User: The target is the anaerobic ribonucleoside-triphosphate reductase-activating protein from Bacteroidales.

Target sequence: MSNILYVAKIVSSTSVDGVGLRNSLYVSGCNFHCPGCHNKEWWPLESGQEMTIEEVYAALNVDDFNISILGGEPLVQYPAILELCRSIKERTDKTIWIWTGYEMAQVKSLFNDLIKYVDVIVDGVFKENLRDATLPFRGSKNQRIYEIVHNPEIRITDISDRFD

Starting binder: MYLMIRDKELGIFAILYQNESDKNEVILMLFYKGDEIAAIPVKDEEDFNKVLEEFKKFAEKNGVDIEDIEEVIKPLKEEFKKMIQ

The predicted pose of the binder on its target:
Amino acid sequence: MSNILYVAKIVSSTSVDGVGLRNSLYVSGCNFHCPGCHNKEWWPLESGQEMTIEEVYAALNVDDFNISILGGEPLVQYPAILELCRSIKERTDKTIWIWTGYEMAQVKSLFNDLIKYVDVIVDGVFKENLRDATLPFRGSKNQRIYEIVHNPEIRITDISDRFD
Amino acid sequence: MYLMIRDKELGIFAILYQNESDKNEVILMLFYKGDEIAAIPVKDEEDFNKVLEEFKKFAEKNGVDIEDIEEVIKPLKEEFKKMIQ
Repeated sequence: MSNILYVAKIVSSTSVDGVGLRNSLYVSGCNFHCPGCHNKEWWPLESGQEMTIEEVYAALNVDDFNISILGGEPLVQYPAILELCRSIKERTDKTIWIWTGYEMAQVKSLFNDLIKYVDVIVDGVFKENLRDATLPFRGSKNQRIYEIVHNPEIRITDISDRFD
Repeated sequence: MYLMIRDKELGIFAILYQNESDKNEVILMLFYKGDEIAAIPVKDEEDFNKVLEEFKKFAEKNGVDIEDIEEVIKPLKEEFKKMIQ
């Protein structure tokens, strides 16, 4: 199958999905099924619209704003997400933030190529018993924000405390 | 290289992908009705077949006909062989 992504919605100019105004891709499909999840309607992959990677790129690249990827679980659709991220990085100077229920150790072992193409990873499942509505860009205290610097070498730093 | 397979009727979604940075790293992901059954690196055909046999047993236990399971996973086996050659 050529380059299809299942998409719940795309939102332009949002202030809540990372630093500054960003254009957000919300994917459908989620394998974690967290208690208290706000997006249960997106758990089925079929709840999303099928879009080509080029269609998604065009919908995200409508202005100078940077890109956020979240929704259900983006890494359920990892090859398509990777291709989208690569396309954004090859064709623009935009930064990419991605939210995943996987933890950074799992990202490094299962999804290592993603690290080459994204600037920030917010990791960890939503945990209702650790909910904290005061946390910027996160729903629960277990989640961490990792900055990825690519030059001269890849360096990953936990920057969660910068947003207090 | 990668392959993504979806069988909507059976509720099976499968991903096989080969790491760009290390061609010997192949990741197999298997989902049944949205639940993650496996997300694991597979290093050779023996590991790959072991994971698939476990998945087939799981799906059969949940009422999926083994012949239907075999048809879904056949392209995964073919693609994996290409990846490790």

All structures and binding effects here are predictions from modelled interfaces, not measurements.

What does P41→K do in the first trial?

Expert: It is predicted to be advantageous and becomes the running best. The binder's proline, on strand 4, only grazes target L110, and lysine brushes both S109 and L110. Such light contacts do not explain the gain, though removing a proline may suit the strand.

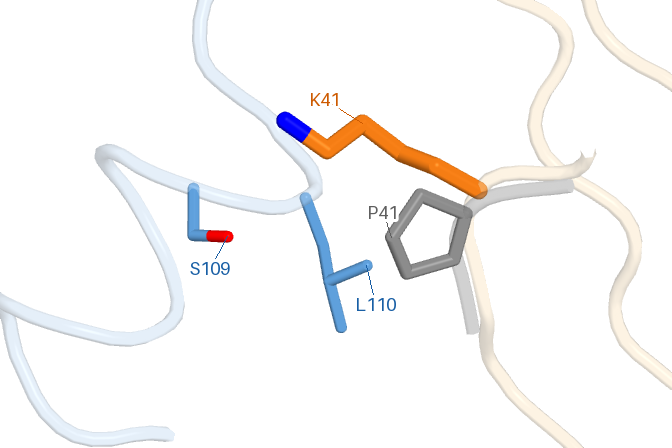
P41→K beside target S109 and L110, with the old side chain gray, the new one orange and target residues blue. Here and below, any dashes link polar atoms that lie close in one sampled model; the text goes by what most predictions agree on, which may be fewer bonds.

User: What about E36→Y, on the same strand?

Expert: The prediction is severely damaging, so E36 stays. The glutamate hydrogen-bonds to target N31 and Y102, and a bulky ring may be unable to take over that role. The variant has no reliable pose from which to read new contacts.

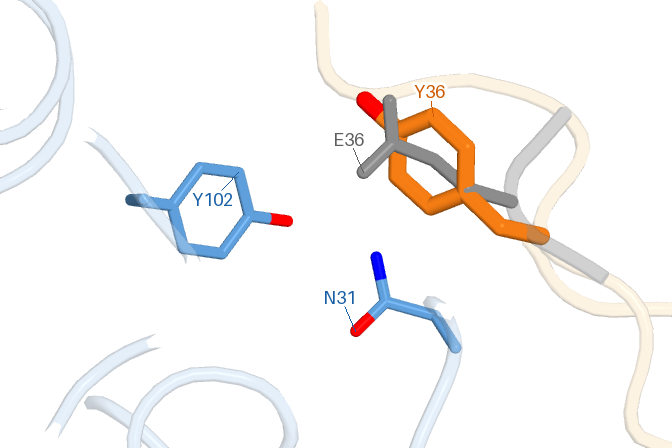
E36→Y with target N31 and Y102.

User: How do Y2→W, I27→L and F31→Y fare together?

Expert: They are predicted to be advantageous, and all three join the running best. On strand 1, W2 keeps the tyrosine's contacts with target P79 and E83, trading M1 and S2 for A80. On strand 3, L27 extends from target L110 to Y78 and F111, while Y31 rests on target N31 and V76 as phenylalanine does. Binder K41 also settles against target L110 and hydrogen-bonds to N112. Broader hydrophobic packing may help, but no single replacement can be credited.

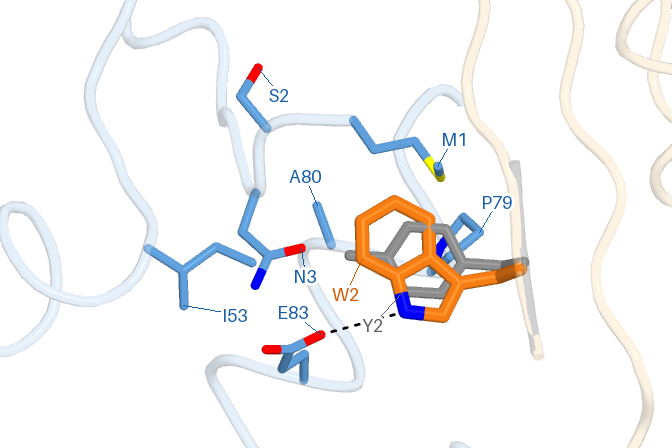
Y2→W with target residues including P79, A80 and E83.

User: And M4→Y with I15→L?

Expert: This pair is predicted to be damaging and is dropped. The binder's methionine lies against target Q77, P79 and A80, whereas tyrosine hardly reaches Q77. On strand 2, L15 keeps isoleucine's contact with target P79. Binder W2 loses target A80 and E83, so the ring may disturb its neighbour, although the two replacements cannot be separated.

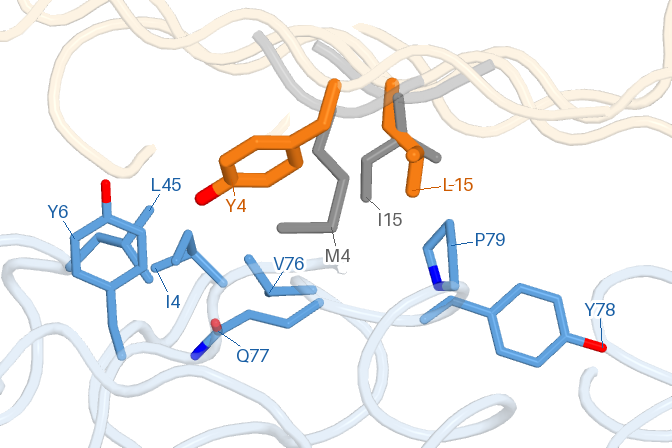
M4→Y and I15→L with target residues including Q77 and P79.

User: What happens when E20→K reverses a loop charge?

Expert: Severe damage is predicted, and E20 is retained. The glutamate forms salt bridges with target R86 and K116 and hydrogen-bonds to Y117. Lysine keeps the backbone bond to target D113 but loses those interactions and brings positive charge near R86. This basic patch appears to want an acid, despite the nearby D113.

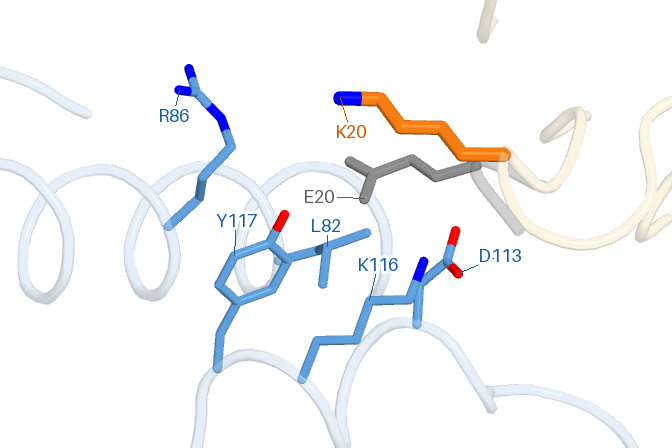
E20→K with target R86, D113, K116 and Y117.

User: What comes of M4→I, N19→Y and K41→H?

Expert: The combination is predicted to be severely damaging and is set aside. In the running best, M4 packs around target P79, while the loop residue N19 and K41 both hydrogen-bond to target N112. The variant cannot be placed with confidence, so which interactions fail is unknown.

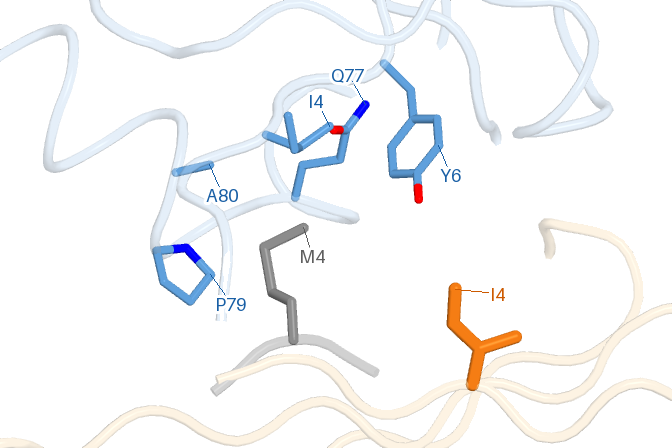
M4→I laid onto the earlier design's pose, with target Q77, P79 and A80.

User: How about M29→F and Y31→F on strand 3?

Expert: Together they are predicted to be damaging, and neither is kept. Binder F29 adds target Y102 to methionine's contact with F111, and F31 keeps tyrosine's partners, target N31 and V76. The contacts leave the decline unexplained.

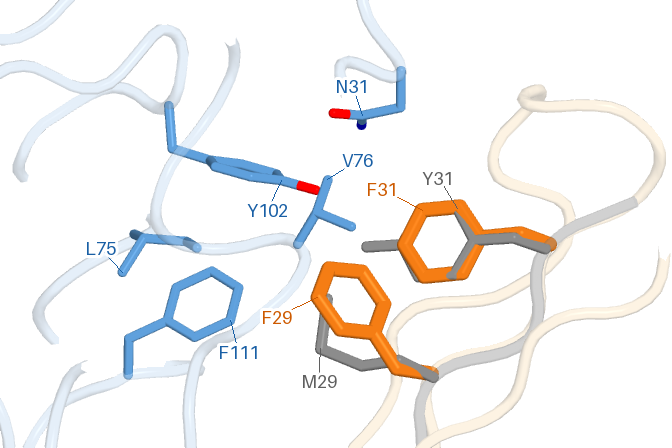
M29→F and Y31→F with target N31, V76, Y102 and F111.

User: Does F13→Y change anything?

Expert: It is predicted to be tolerated, with no clear gain, so F13 remains. Either ring on strand 2 packs against target L45 and V76. The hydroxyl adds a hydrogen bond to the V76 backbone, perhaps only repaying the cost of shedding water, and binder M4 slips off target P79.

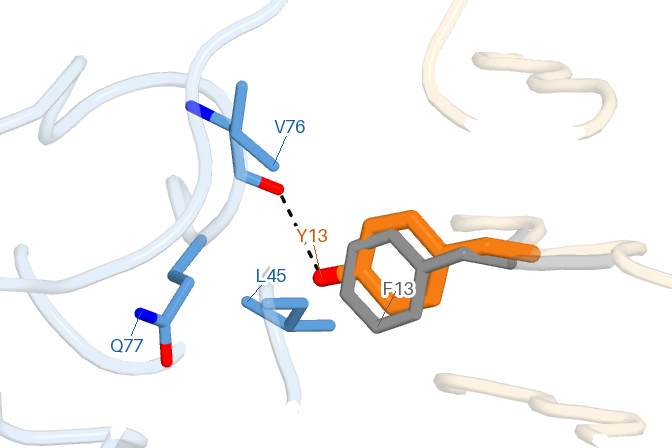
F13→Y with target L45, V76 and Q77.

User: What does S21→H do in the loop?

Expert: It is predicted to be damaging and is not adopted. Serine bonds to target D113 through both backbone and side chain, while histidine loses the backbone bond. Binder N19 and K41 also let go of target N112, suggesting that the ring shifts the loop.

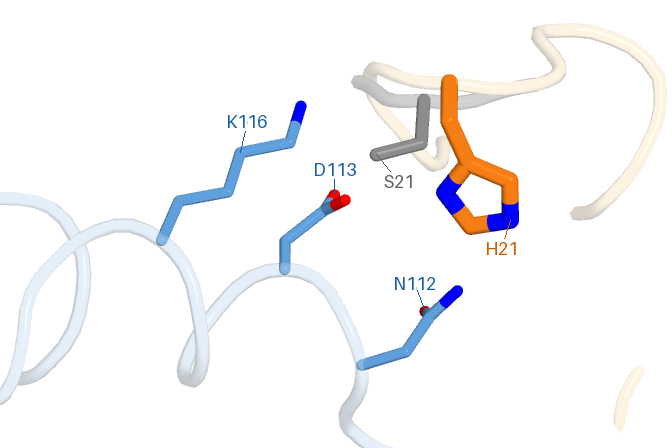
S21→H with target N112, D113 and K116.

User: And L3→F, F13→H and L27→F in one trial?

Expert: The set is predicted to be severely damaging, leaving the running best unchanged. Binder position 3 has no stable target contact either way. H13 keeps target L45 but swaps packing on V76 for a bond to its backbone. F27 holds only target L110, losing Y78 and F111, and binder W2 loses target A80 and E83. Poorer hydrophobic packing is a plausible cause, though the blame cannot be divided.

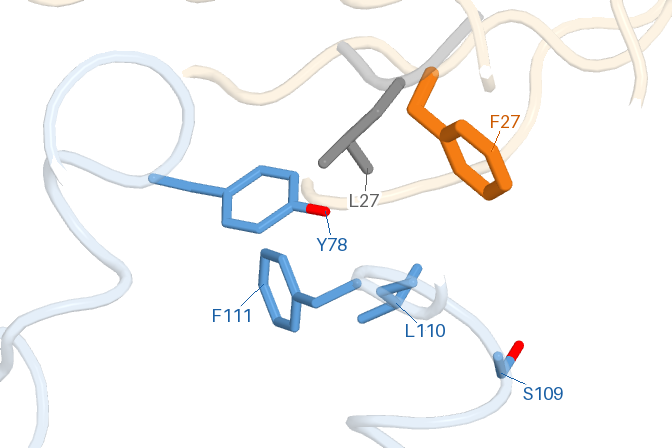
L27→F with target Y78, L110 and F111.

User: What about A39→L on strand 4?

Expert: This replacement is predicted to be advantageous and enters the running best. Alanine scarcely reaches target L110, whereas leucine packs against Y102, L110 and F111, probably filling a hydrophobic gap. Binder M29 also gains target V76, though M4 loses target P79.

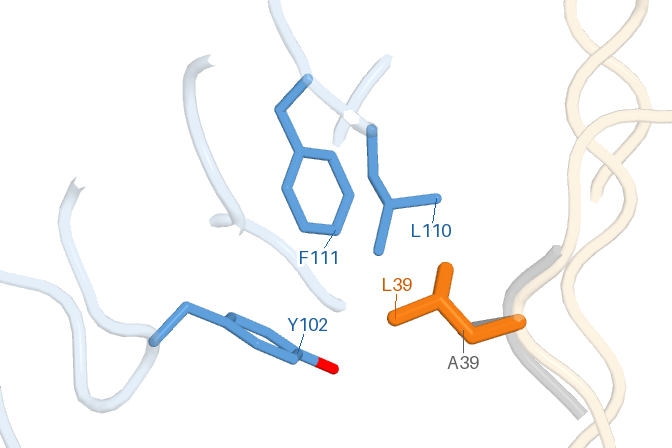
A39→L with target Y102, L110 and F111.

User: How do N19→R and Y31→R fare?

Expert: Damage is predicted, so both are discarded. Binder R19 exchanges the hydrogen bond to target N112 for glancing contacts, and R31 keeps target V76 but loses N31. Binder E36 and K41 also lose their bonds to target N31 and N112, respectively. The long, charged side chains may unsettle both polar sites.

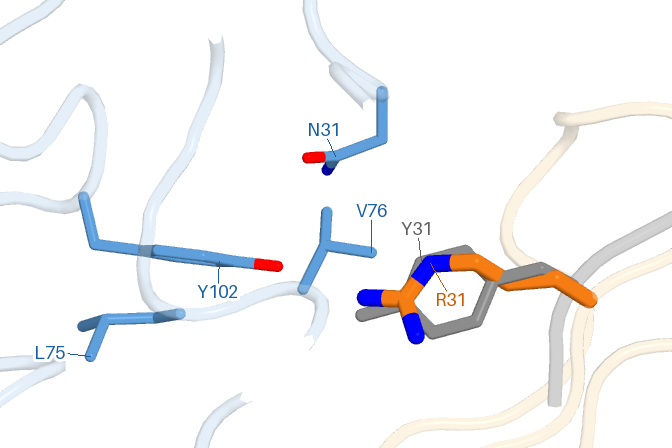
Y31→R with target N31, V76 and Y102.

User: What of S21→Q, L27→V and K41→I?

Expert: As a group they are predicted to be severely damaging, and none carries forward. Binder Q21 bonds to target N112 and D113 but lacks serine's backbone bond. The shorter V27 loses target Y78 and F111 and just skims L110. I41 retains target L110 but cannot make lysine's side-chain bonds to S109 and N112. Any of these losses could contribute.

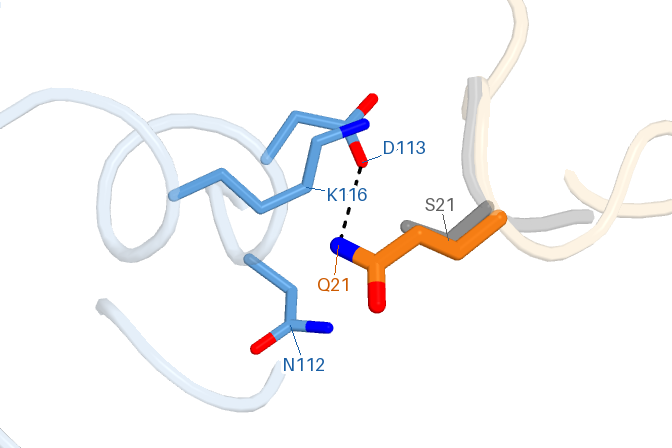
S21→Q with target N112, D113 and K116.

User: Does R6→K matter on strand 1?

Expert: It is predicted to be tolerated without improving the design, so R6 stays. Lysine still packs on target Y6 and E46 and adds L45, but lacks arginine's salt bridge to E46. That bridge seems dispensable, or the added packing offsets it.

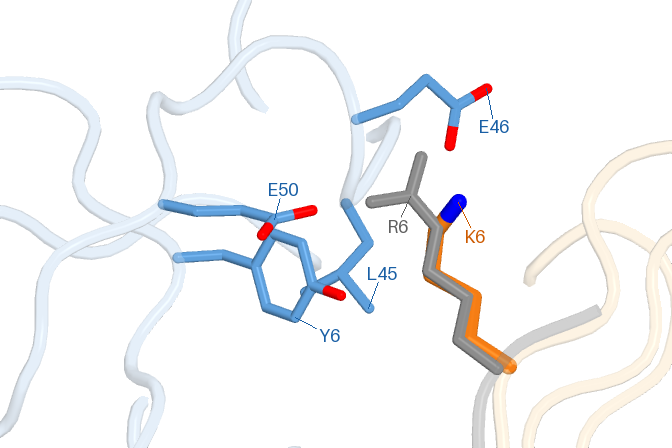
R6→K with target Y6, L45, E46 and E50.

User: What follows from M4→Q with S21→D?

Expert: The pair is predicted to be advantageous and gives a new running best. Binder M4 by now only brushes the target's N-terminal residues, while glutamine hydrogen-bonds to the backbone of target I4. D21 gives up serine's bonds to target D113 and sits near that like charge, but forms a salt bridge with K116. Either new interaction could account for the gain.

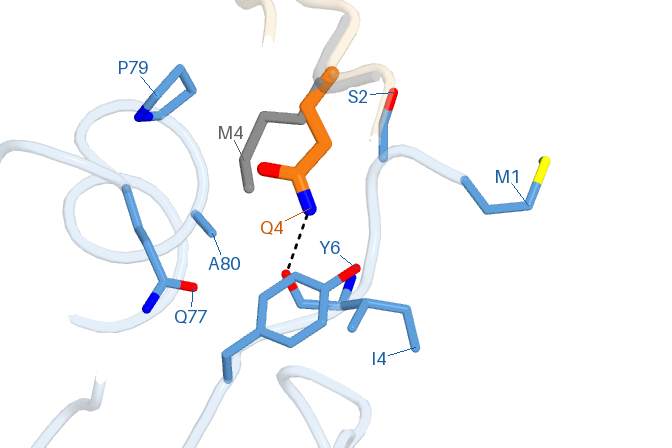
M4→Q with target residues including M1, S2 and I4.

User: And I15→T?

Expert: The predicted effect is neutral, and I15 is kept. Threonine, also branched near the backbone, preserves the contact with target P79. Binder K8 gains a salt bridge to target E50, with no evident benefit.

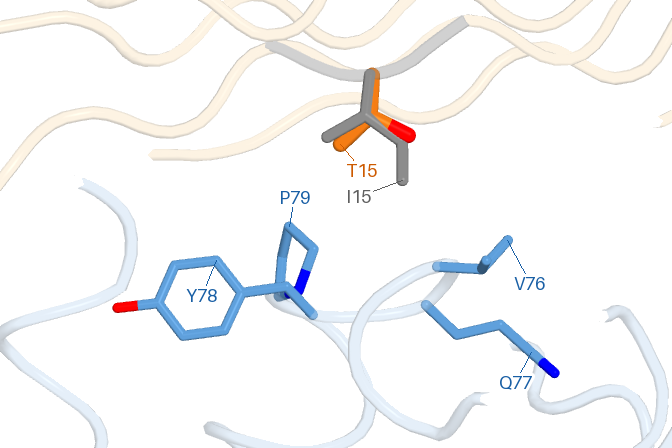
I15→T with target V76, Q77, Y78 and P79.

User: Which design is best overall, and what does this target want?

Expert: The best carries Y2→W, M4→Q, S21→D, I27→L, F31→Y, A39→L and P41→K. It is predicted to be far better than the start, with a confidently modelled interface.

Final binder: MWLQIRDKELGIFAILYQNEDDKNEVLLMLYYKGDEIALIKVKDEEDFNKVLEEFKKFAEKNGVDIEDIEEVIKPLKEEFKKMIQ

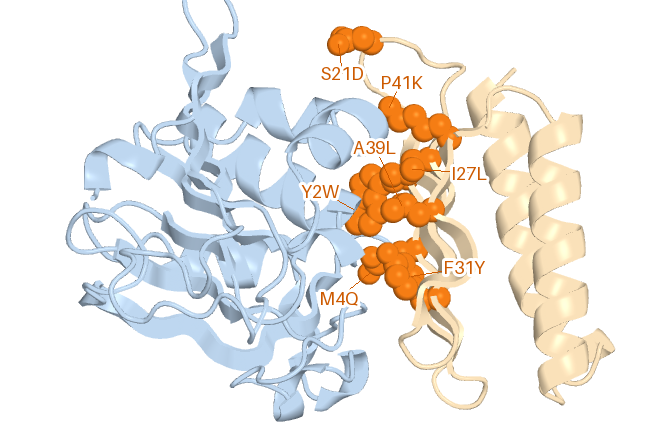
The final complex, with the target pale blue, the binder pale orange and side chains that differ from the start as orange spheres.

The predictions favor a hydrophobic sheet face, with binder L27, M29 and L39 covering target Y78, Y102, L110 and F111. Binder W2, I15 and Y17 surround target P79, while F13 and Y31 rest on target V76. Leucine at 39 has direct support, whereas the preferences at 2, 4, 21, 27 and 31 rest on grouped replacements.

Around that face, they favor matched polar groups: binder E20 and D21 facing target R86 and K116, E36 bonding to target N31 and Y102, N19 and K41 to target N112, and Q4 to the target backbone. Binder positions 6, 13 and 15 tolerate lysine, tyrosine and threonine, respectively.

They disfavor lysine at binder position 20, histidine at 21, tyrosine at 36 and a return to proline at 41. Combinations that put phenylalanine or valine at 27 also fare poorly, and an extra contact alone does not ensure a better prediction.